The target was a C_GCAxxG_C_C family protein from Bacillota.

Target sequence: MDAHKERGMRAAAYFTAGYNCAQAVVLAFGDVTGWDEKSAAALSSAFGGGMGRMREVCGAVSGMLLVLGTVRDACDPTDRAAKAALYHEVQTLAAAYREKNGSIICRELLAGVPVATGGEPEDRTPAYYKKRPCAEYVAFAAELLSRHLEQQQGT

Starting minibinder sequence: SQFLAQIAEYYIQQGLSKEEAEVLAEFIMRALYGDDSGLSDEEKWEKYFPQVEVLLEIIRRYRQ

A model of the two together, with the target as the first chain:
Amino acid sequence: MDAHKERGMRAAAYFTAGYNCAQAVVLAFGDVTGWDEKSAAALSSAFGGGMGRMREVCGAVSGMLLVLGTVRDACDPTDRAAKAALYHEVQTLAAAYREKNGSIICRELLAGVPVATGGEPEDRTPAYYKKRPCAEYVAFAAELLSRHLEQQQGT
Amino acid sequence: SQFLAQIAEYYIQQGLSKEEAEVLAEFIMRALYGDDSGLSDEEKWEKYFPQVEVLLEIIRRYRQ
Repeated sequence: MDAHKERGMRAAAYFTAGYNCAQAVVLAFGDVTGWDEKSAAALSSAFGGGMGRMREVCGAVSGMLLVLGTVRDACDPTDRAAKAALYHEVQTLAAAYREKNGSIICRELLAGVPVATGGEPEDRTPAYYKKRPCAEYVAFAAELLSRHLEQQQGT
Repeated sequence: SQFLAQIAEYYIQQGLSKEEAEVLAEFIMRALYGDDSGLSDEEKWEKYFPQVEVLLEIIRRYRQ
């Protein structure tokens, strides 16, 4: 199993442990971001369920972007070139995710799957994991980001 | 640990290579949540078996 797929499996393990999609992706890159697990989980927590269960932007996509922003360290708001380069990378990742999965929007990715829309979390039962593709989306997002970061370093 | 070895052995029994089985078992162990220091290995199996199965299912789909 190549290193990028291993990153994906690491993210899937975090997701199955009860972390949401955004947390799972971010936690899978702790060695890259340097965040401790508590801080990483807290910072990413609100993006699960497509932004707090609104089913908007997929939490796995949001998790990729949180990692990317940290790695690129684009902190200077006056650096127009760095901002443009970062946003181009975002568009590249989003396009690849959309091509593979059909969308970057949670409700579109889960079309036809019964999901909770209120504030109450669903139980993480075996049936939950079998009817939800989220573990696979999380694994793919982490694999995709891992390949992207390697290509940008040395192609 | 004995629990890590049990997970790896389960994956080997399900047809994974020893290397893959050990890698996946490490990922599960790293992702464990809550305070489970008081749980027996059998109680840990009941708690974490869904995670063990999900990773197995994903890797089988990679082979397709």

All structures and outcomes described here were computed with a structural model, and none has been checked by experiment.

## Mutant 1

The double replacement Phe27Leu + Gln51Glu in the binder was predicted to weaken binding greatly. In the starting design, Phe27 on helix 2 lay against target Glu6, Met9 and Arg10, while Gln51 on helix 3 hydrogen-bonded to the backbone of target Thr16. The mutant could not be placed reliably on the target, and neither replacement could be singled out. The starting design remained the current lead.

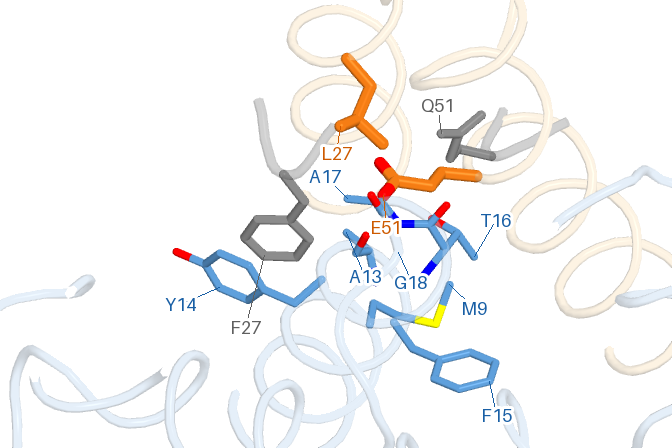
Phe27Leu + Gln51Glu overlaid on the starting pose, with old side chains in gray, new ones in orange and target residues, including Met9, Ala13 and Thr16, in blue. Only one of the repeated predictions is pictured each time, with dashes for its possible hydrogen bonds; a bond that most other predictions lack is treated as absent in the text.

## Mutant 2

The Leu55Tyr form of the binder was predicted to grip the target far less tightly and was set aside. Leu55, on helix 3, had covered a nonpolar patch formed by target Met9, Ala12 and Ala13. Tyrosine is larger and carries a polar hydroxyl, but without a dependable pose it was unclear why it fared poorly in this sequence.

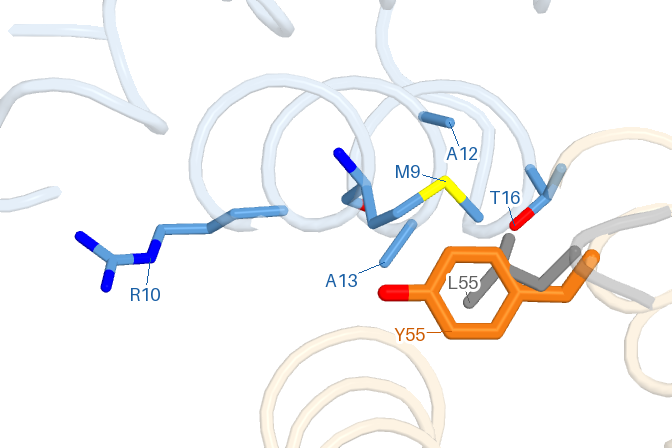
Leu55Tyr beside target Met9, Ala12 and Ala13.

## Mutant 3

Phe27His + Gln51Glu left the design a much weaker binder in the model. Histidine put a smaller, more polar ring where Phe27 had met target Glu6, Met9 and Arg10, and no trustworthy pose emerged. The glutamate shared with mutant 1 was a possible common cause, although neither pair isolated it.

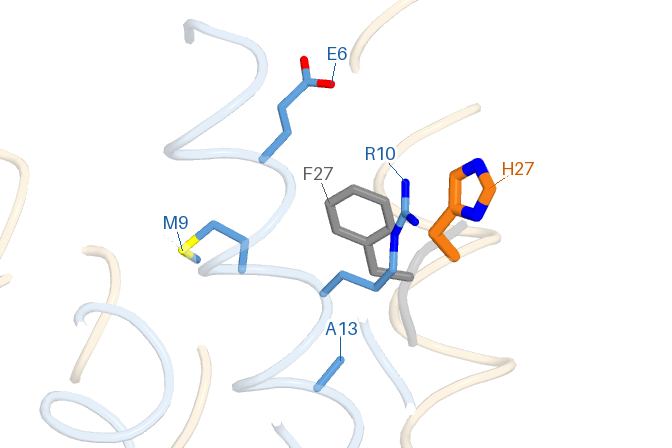
Phe27His overlaid on the starting pose near target Glu6, Met9 and Arg10.

## Mutant 4

Leu24Glu + Ile58His was predicted to render the binder far less potent at binding than the current lead. Leu24 on helix 2 and Ile58 on helix 3 had both touched target Met9, with Ile58 also reaching target Ala135. The mutant had no well-defined placement. Surrounding a methionine with polar groups may have cost hydrophobic contact.

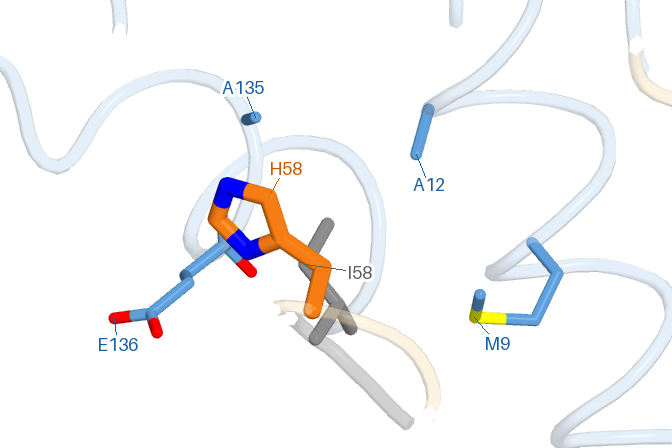
Ile58His overlaid on the starting pose near target Met9 and Ala135.

## Mutant 5

With Ala31Leu + Tyr62Arg, predicted binding worsened. The small Ala31 on helix 2 had fitted against target Ala13 and Tyr14, and Tyr62 on helix 3 against target Lys5 and Met9. Either the added bulk or the exchange of a ring for a positive charge could have been responsible, but the pose was too uncertain to tell.

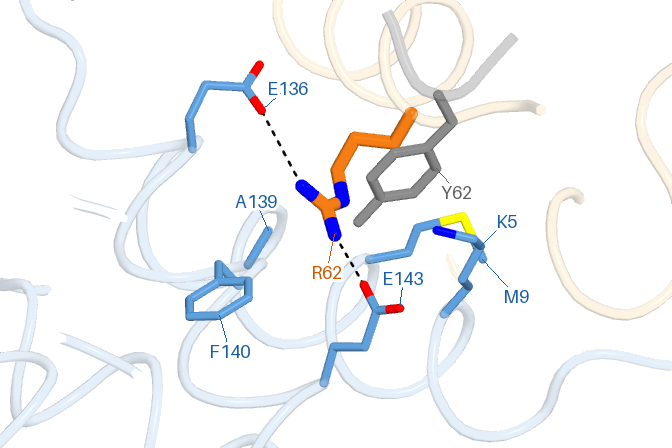
Tyr62Arg among target Lys5, Met9, Glu136 and Glu143.

## Mutant 6

By the model's reckoning, the Ile28Leu mutant was a much weaker binder than the current lead. Ile28, on helix 2, had only grazed target Ala13, and leucine differs from it merely in branching. The mutant yielded no reliable pose, and so marginal a contact did not explain the loss.

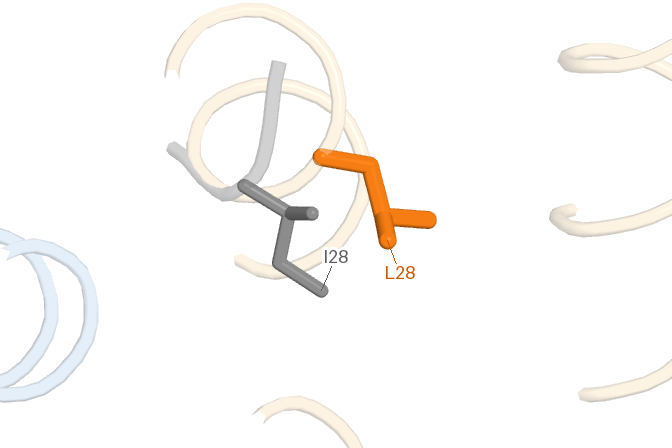
Ile28Leu overlaid on the starting pose, with no target residue near enough to draw.

## Mutant 7

The double replacement Leu24Tyr + Leu55Tyr in the binder was predicted to strengthen binding greatly. Tyr24 kept the contact with target Met9 and extended to Met1. Tyr55 covered target Met9, Ala12 and Ala13, as leucine had, and added a hydrogen bond to the Met9 backbone. Elsewhere, binder Ile28 settled against target Ala13 and Thr16, and binder Leu32 against target Ala17. The binder gave up the Gln51 hydrogen bond, along with the contacts of Ile58 with target Met9 and Ile59 with target Met1.

Because Leu55Tyr alone had fared badly, Tyr24 evidently made a difference, perhaps by favoring a seating of the helices that accommodated Tyr55. This mutant became the current lead, and both tyrosines were carried forward.

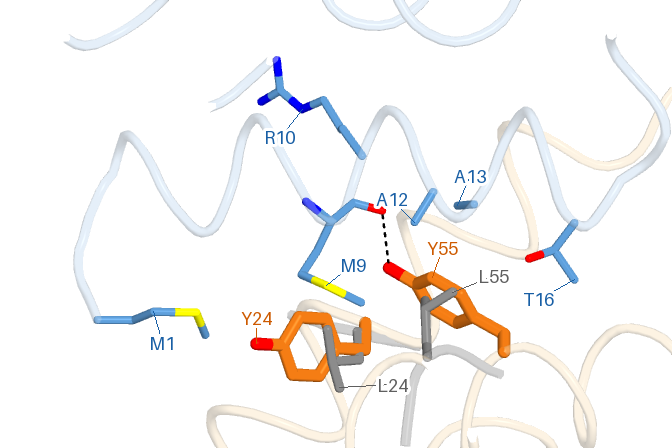
Leu24Tyr + Leu55Tyr with target Met1, Met9, Ala12 and Ala13.

## Mutant 8

The Phe27Glu + Ala31Phe form was predicted to grip the target less tightly than the current lead. Glu27 formed a salt bridge with target Arg10 but gave up Glu6 and Met9. Phe31 reached target Ala17 as well as Ala13 and Tyr14, while binder Ile28 and Leu32 lost their hold on that stretch, suggesting that the ring crowded them out. Binder Arg30 also came near the like-charged target Arg10. New contacts from binder Glu19 and Glu20 to target Met1 apparently did not compensate.

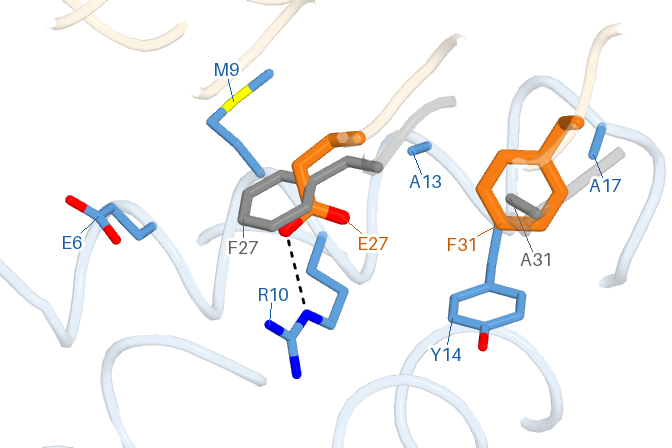
Phe27Glu + Ala31Phe with target Arg10, Ala13, Tyr14 and Ala17.

## Mutant 9

Phe27Arg + Tyr55Val left the design a far weaker binder in the model, with no credible pose. Arginine brought a positive charge to a position facing target Arg10, and valine could not supply the hydrogen bond from Tyr55 to target Met9. Repulsion and lost contact were both plausible causes.

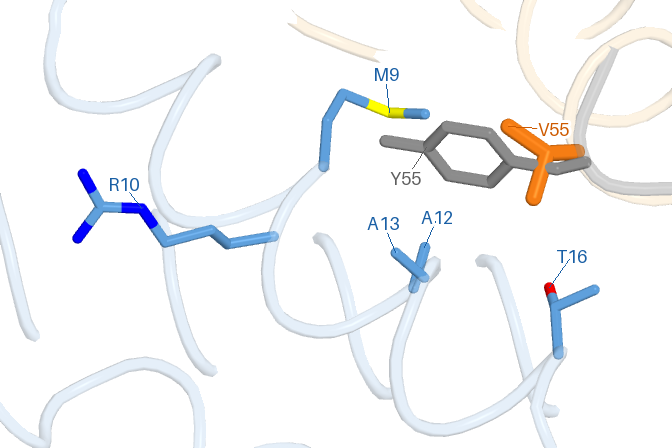
Tyr55Val overlaid on the current lead's pose near target Met9, Ala12 and Ala13.

## Mutant 10

Gln51Leu was predicted to render the binder about as potent at binding as the current lead, and was not adopted. Gln51 had rested on target Thr16, whereas leucine only brushed Thr16 and Ala17. Binder Leu32 lost target Ala17, and binder Tyr62 lost a hydrogen bond to the backbone of target Ala139. The glutamine itself thus appeared dispensable.

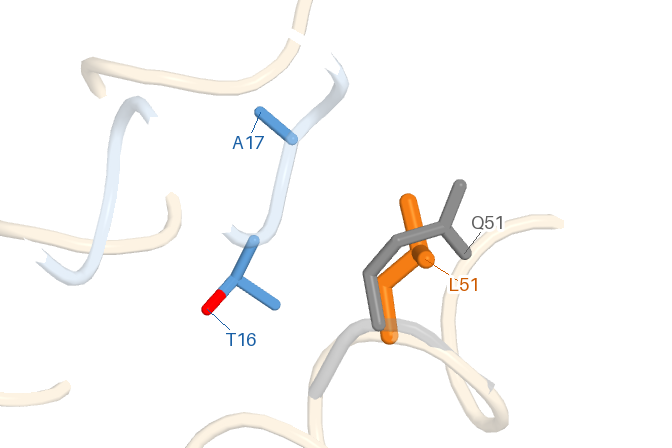
Gln51Leu beside target Thr16 and Ala17.

## Mutant 11

With Gln51Glu, computed binding worsened sharply, and the binder could no longer be placed with confidence. Since leucine had been tolerated, the likely problem was a negative charge beside target Thr16, where a carboxylate might shed water without gaining a partner. This replacement could also have contributed to the losses in mutants 1 and 3.

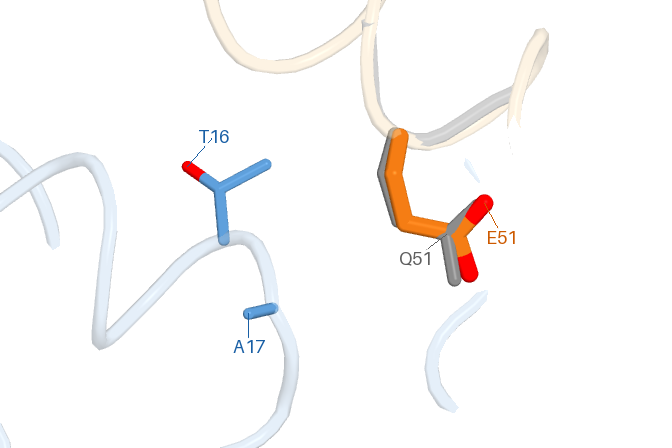
Gln51Glu overlaid on the current lead's pose near target Thr16 and Ala17.

## Mutant 12

By the model's reckoning, the Phe27Asp mutant was about as good a binder as the current lead, which was retained. Aspartate surrendered the ring's contacts with target Glu6 and Met9 but formed a salt bridge with target Arg10, which binder Arg30 again approached. The ion pair may have offset the lost packing. This tolerance of an acid cast suspicion on Phe31 in mutant 8, without proving the case.

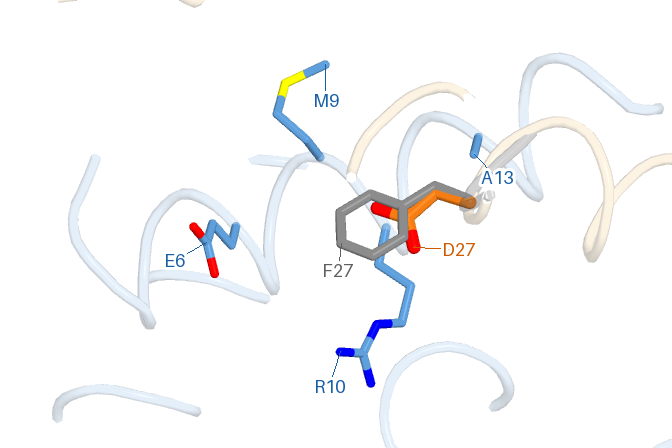
Phe27Asp with target Glu6, Met9 and Arg10.

## Mutant 13

The single replacement Arg63Ala in the binder was predicted to strengthen binding. Arg63, near the end of helix 3, had made no consistent contact, whereas alanine rested against target Met9. A small nonpolar group probably suited the methionine better than a long charged one. The gain came although binder Tyr33 lost contact with target Tyr19 and binder Tyr62 lost its hydrogen bond to the backbone of target Ala139. This mutant became the current lead.

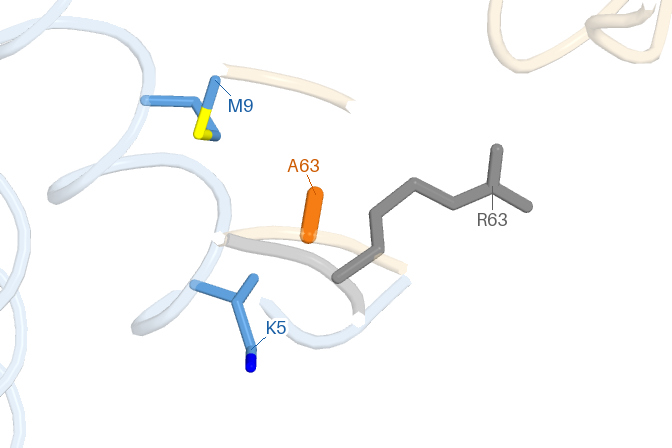
Arg63Ala beside target Lys5 and Met9.

## Mutant 14

The Ile28Leu + Tyr55Phe form was predicted to grip the target about as tightly as the current lead, and was not kept. Leu28 held target Thr16 but lost Ala13. Phe55 lacked the hydrogen bond yet covered target Met9, Ala12, Ala13 and Thr16, suggesting that the ring mattered more than the hydroxyl. Ile28Leu, so costly in mutant 6, was tolerated in this setting.

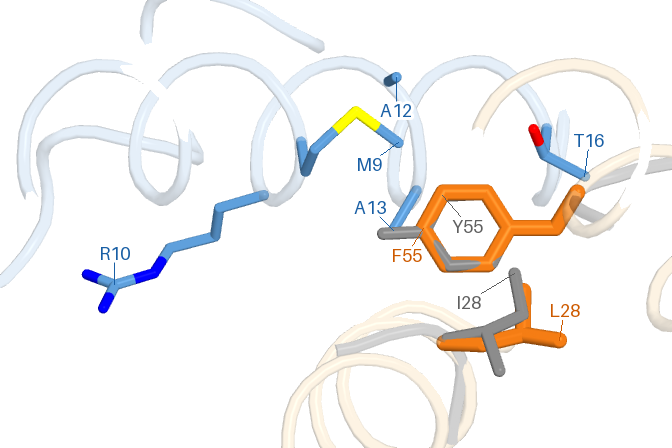
Ile28Leu + Tyr55Phe with target Met9, Ala12, Ala13 and Thr16.

## Mutant 15

Tyr33Gln left the design a roughly equal binder in the model. Tyr33, in a binder loop, had no persistent target contact in the current lead, while glutamine hydrogen-bonded to target Glu37. Such a bond may gain little where water competes for both partners. The current lead was unchanged.

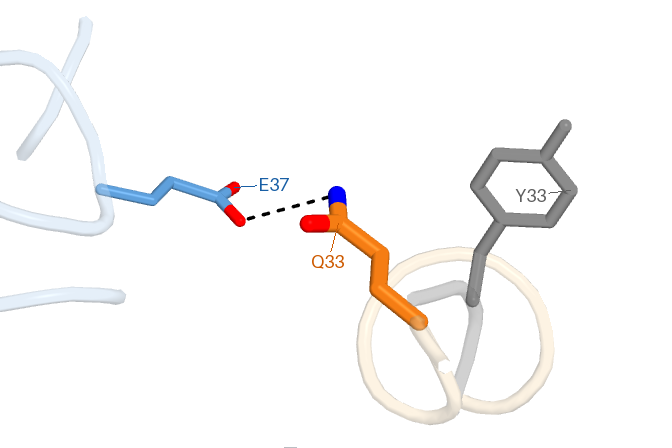
Tyr33Gln beside target Glu37.

## Mutant 16

Glu57Ala was predicted to leave the binder about equally potent at binding, and was not carried forward. Glu57, on helix 3, had only skimmed target Lys130, and alanine made no lasting contact. Despite their opposite charges, the glutamate and lysine seemed to contribute little as a pair.

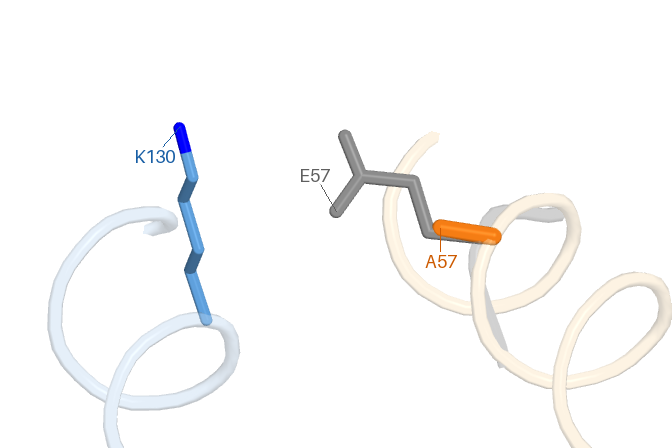
Glu57Ala beside target Lys130.

## Mutant 17

With Tyr62Arg + Ala63Ile, predicted binding worsened greatly. In the current lead, Tyr62 lay among target Lys5, Met9, Glu136, Ala139 and Phe140, hydrogen-bonding to the Phe140 backbone and to Glu143. Arginine formed a salt bridge with target Glu143 but otherwise kept only Met9 and Ala139. Ile63 lost the alanine's contact with target Met9, the pose shifted, and binder Val23 parted from target Met1. Loss of the ring, extra bulk at position 63 or both may have unseated the helix.

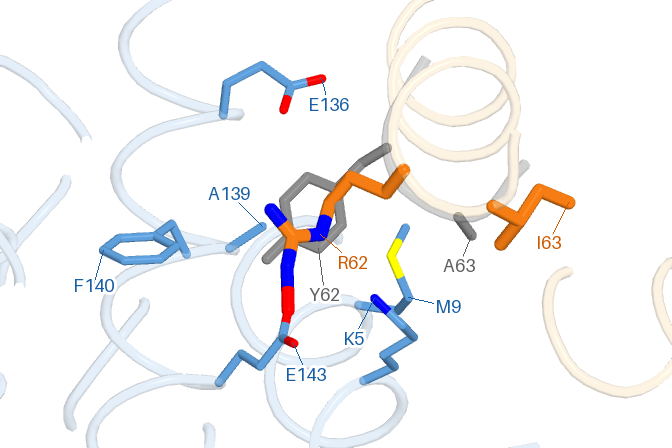
Tyr62Arg + Ala63Ile with target Met9, Ala139, Phe140 and Glu143.

## Mutant 18

By the model's reckoning, the Tyr55Leu mutant was a far weaker binder than the current lead. Leucine still touched target Ala12 and Ala13 but neither packed against Met9 nor bonded to its backbone. Binder Ile58 picked up target Met9, while binder Ile28 lost target Thr16 and binder Arg30 neared target Arg10. Together with mutants 2 and 14, this suggested that position 55 favored an aromatic ring once Tyr24 was present.

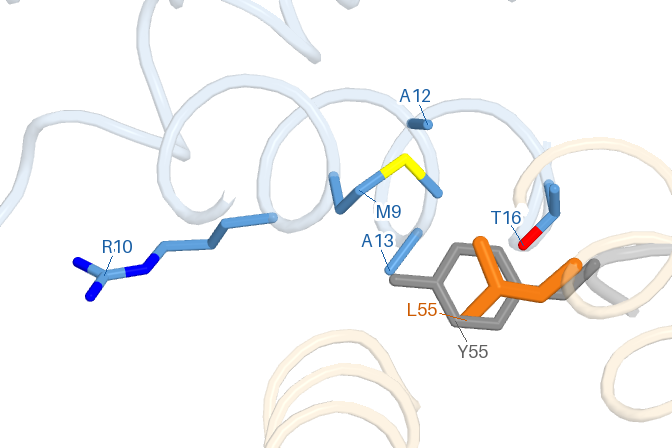
Tyr55Leu beside target Met9, Ala12 and Ala13.

## Mutant 19

The single replacement Arg30Phe in the binder was predicted to leave binding much as it was, and was not adopted. Arg30, on helix 2, had formed a salt bridge with target Glu37. Phenylalanine made only glancing contact with target Tyr14 and Glu37, while binder Tyr33 regained target Tyr19. The salt bridge therefore seemed inessential.

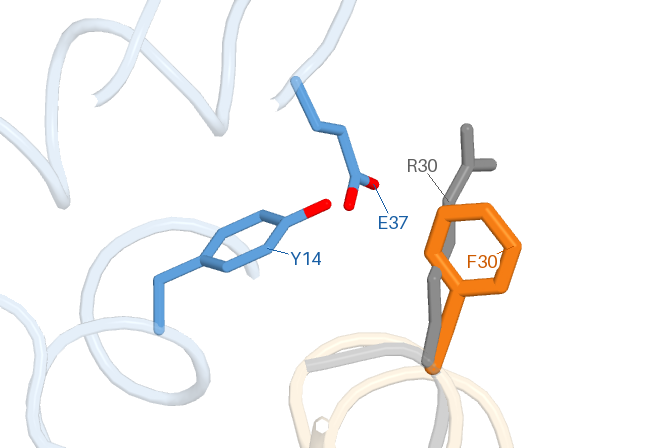
Arg30Phe beside target Tyr14 and Glu37.

## What the predictions favored

The best design overall was mutant 13, which carried Leu24Tyr + Leu55Tyr + Arg63Ala and was predicted to bind far better than the starting design.

Final sequence: SQFLAQIAEYYIQQGLSKEEAEVYAEFIMRALYGDDSGLSDEEKWEKYFPQVEVYLEIIRRYAQ

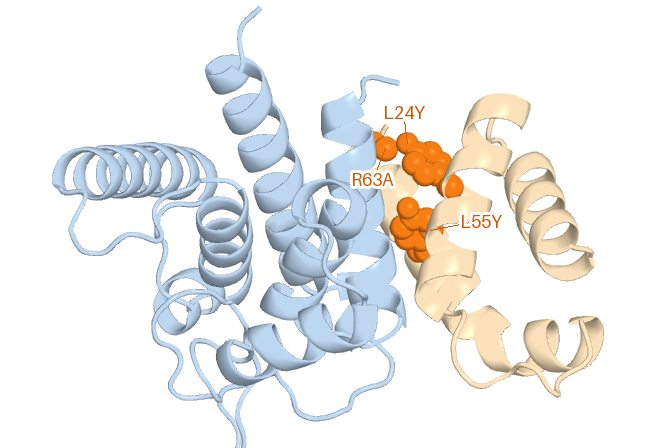
The final complex, with the target in pale blue, the binder in pale orange and the side chains of binder Tyr24, Tyr55 and Ala63 as orange spheres.

The predictions favored a largely nonpolar face on binder helices 2 and 3, laid over target Met9, Ala12, Ala13 and Thr16. At its center were Tyr24 and an aromatic residue at position 55, best introduced together. Near the end of helix 3, they favored a small alanine at position 63 beside Tyr62, which spanned from target Met9 to Phe140 and Glu143, although that tyrosine was never varied alone. Binder position 27 accepted either phenylalanine or an aspartate paired with target Arg10, and binder positions 30, 33 and 57 tolerated the replacements tried.

The clearest things to avoid in the binder were a negative charge at position 51, where neutral glutamine and leucine both served, and a return to leucine at position 55 alongside Tyr24. On the weaker evidence of paired replacements, the predictions also disfavored bulk at positions 31 and 63, arginine at 27 or 62, glutamate at 24 and histidine at 58.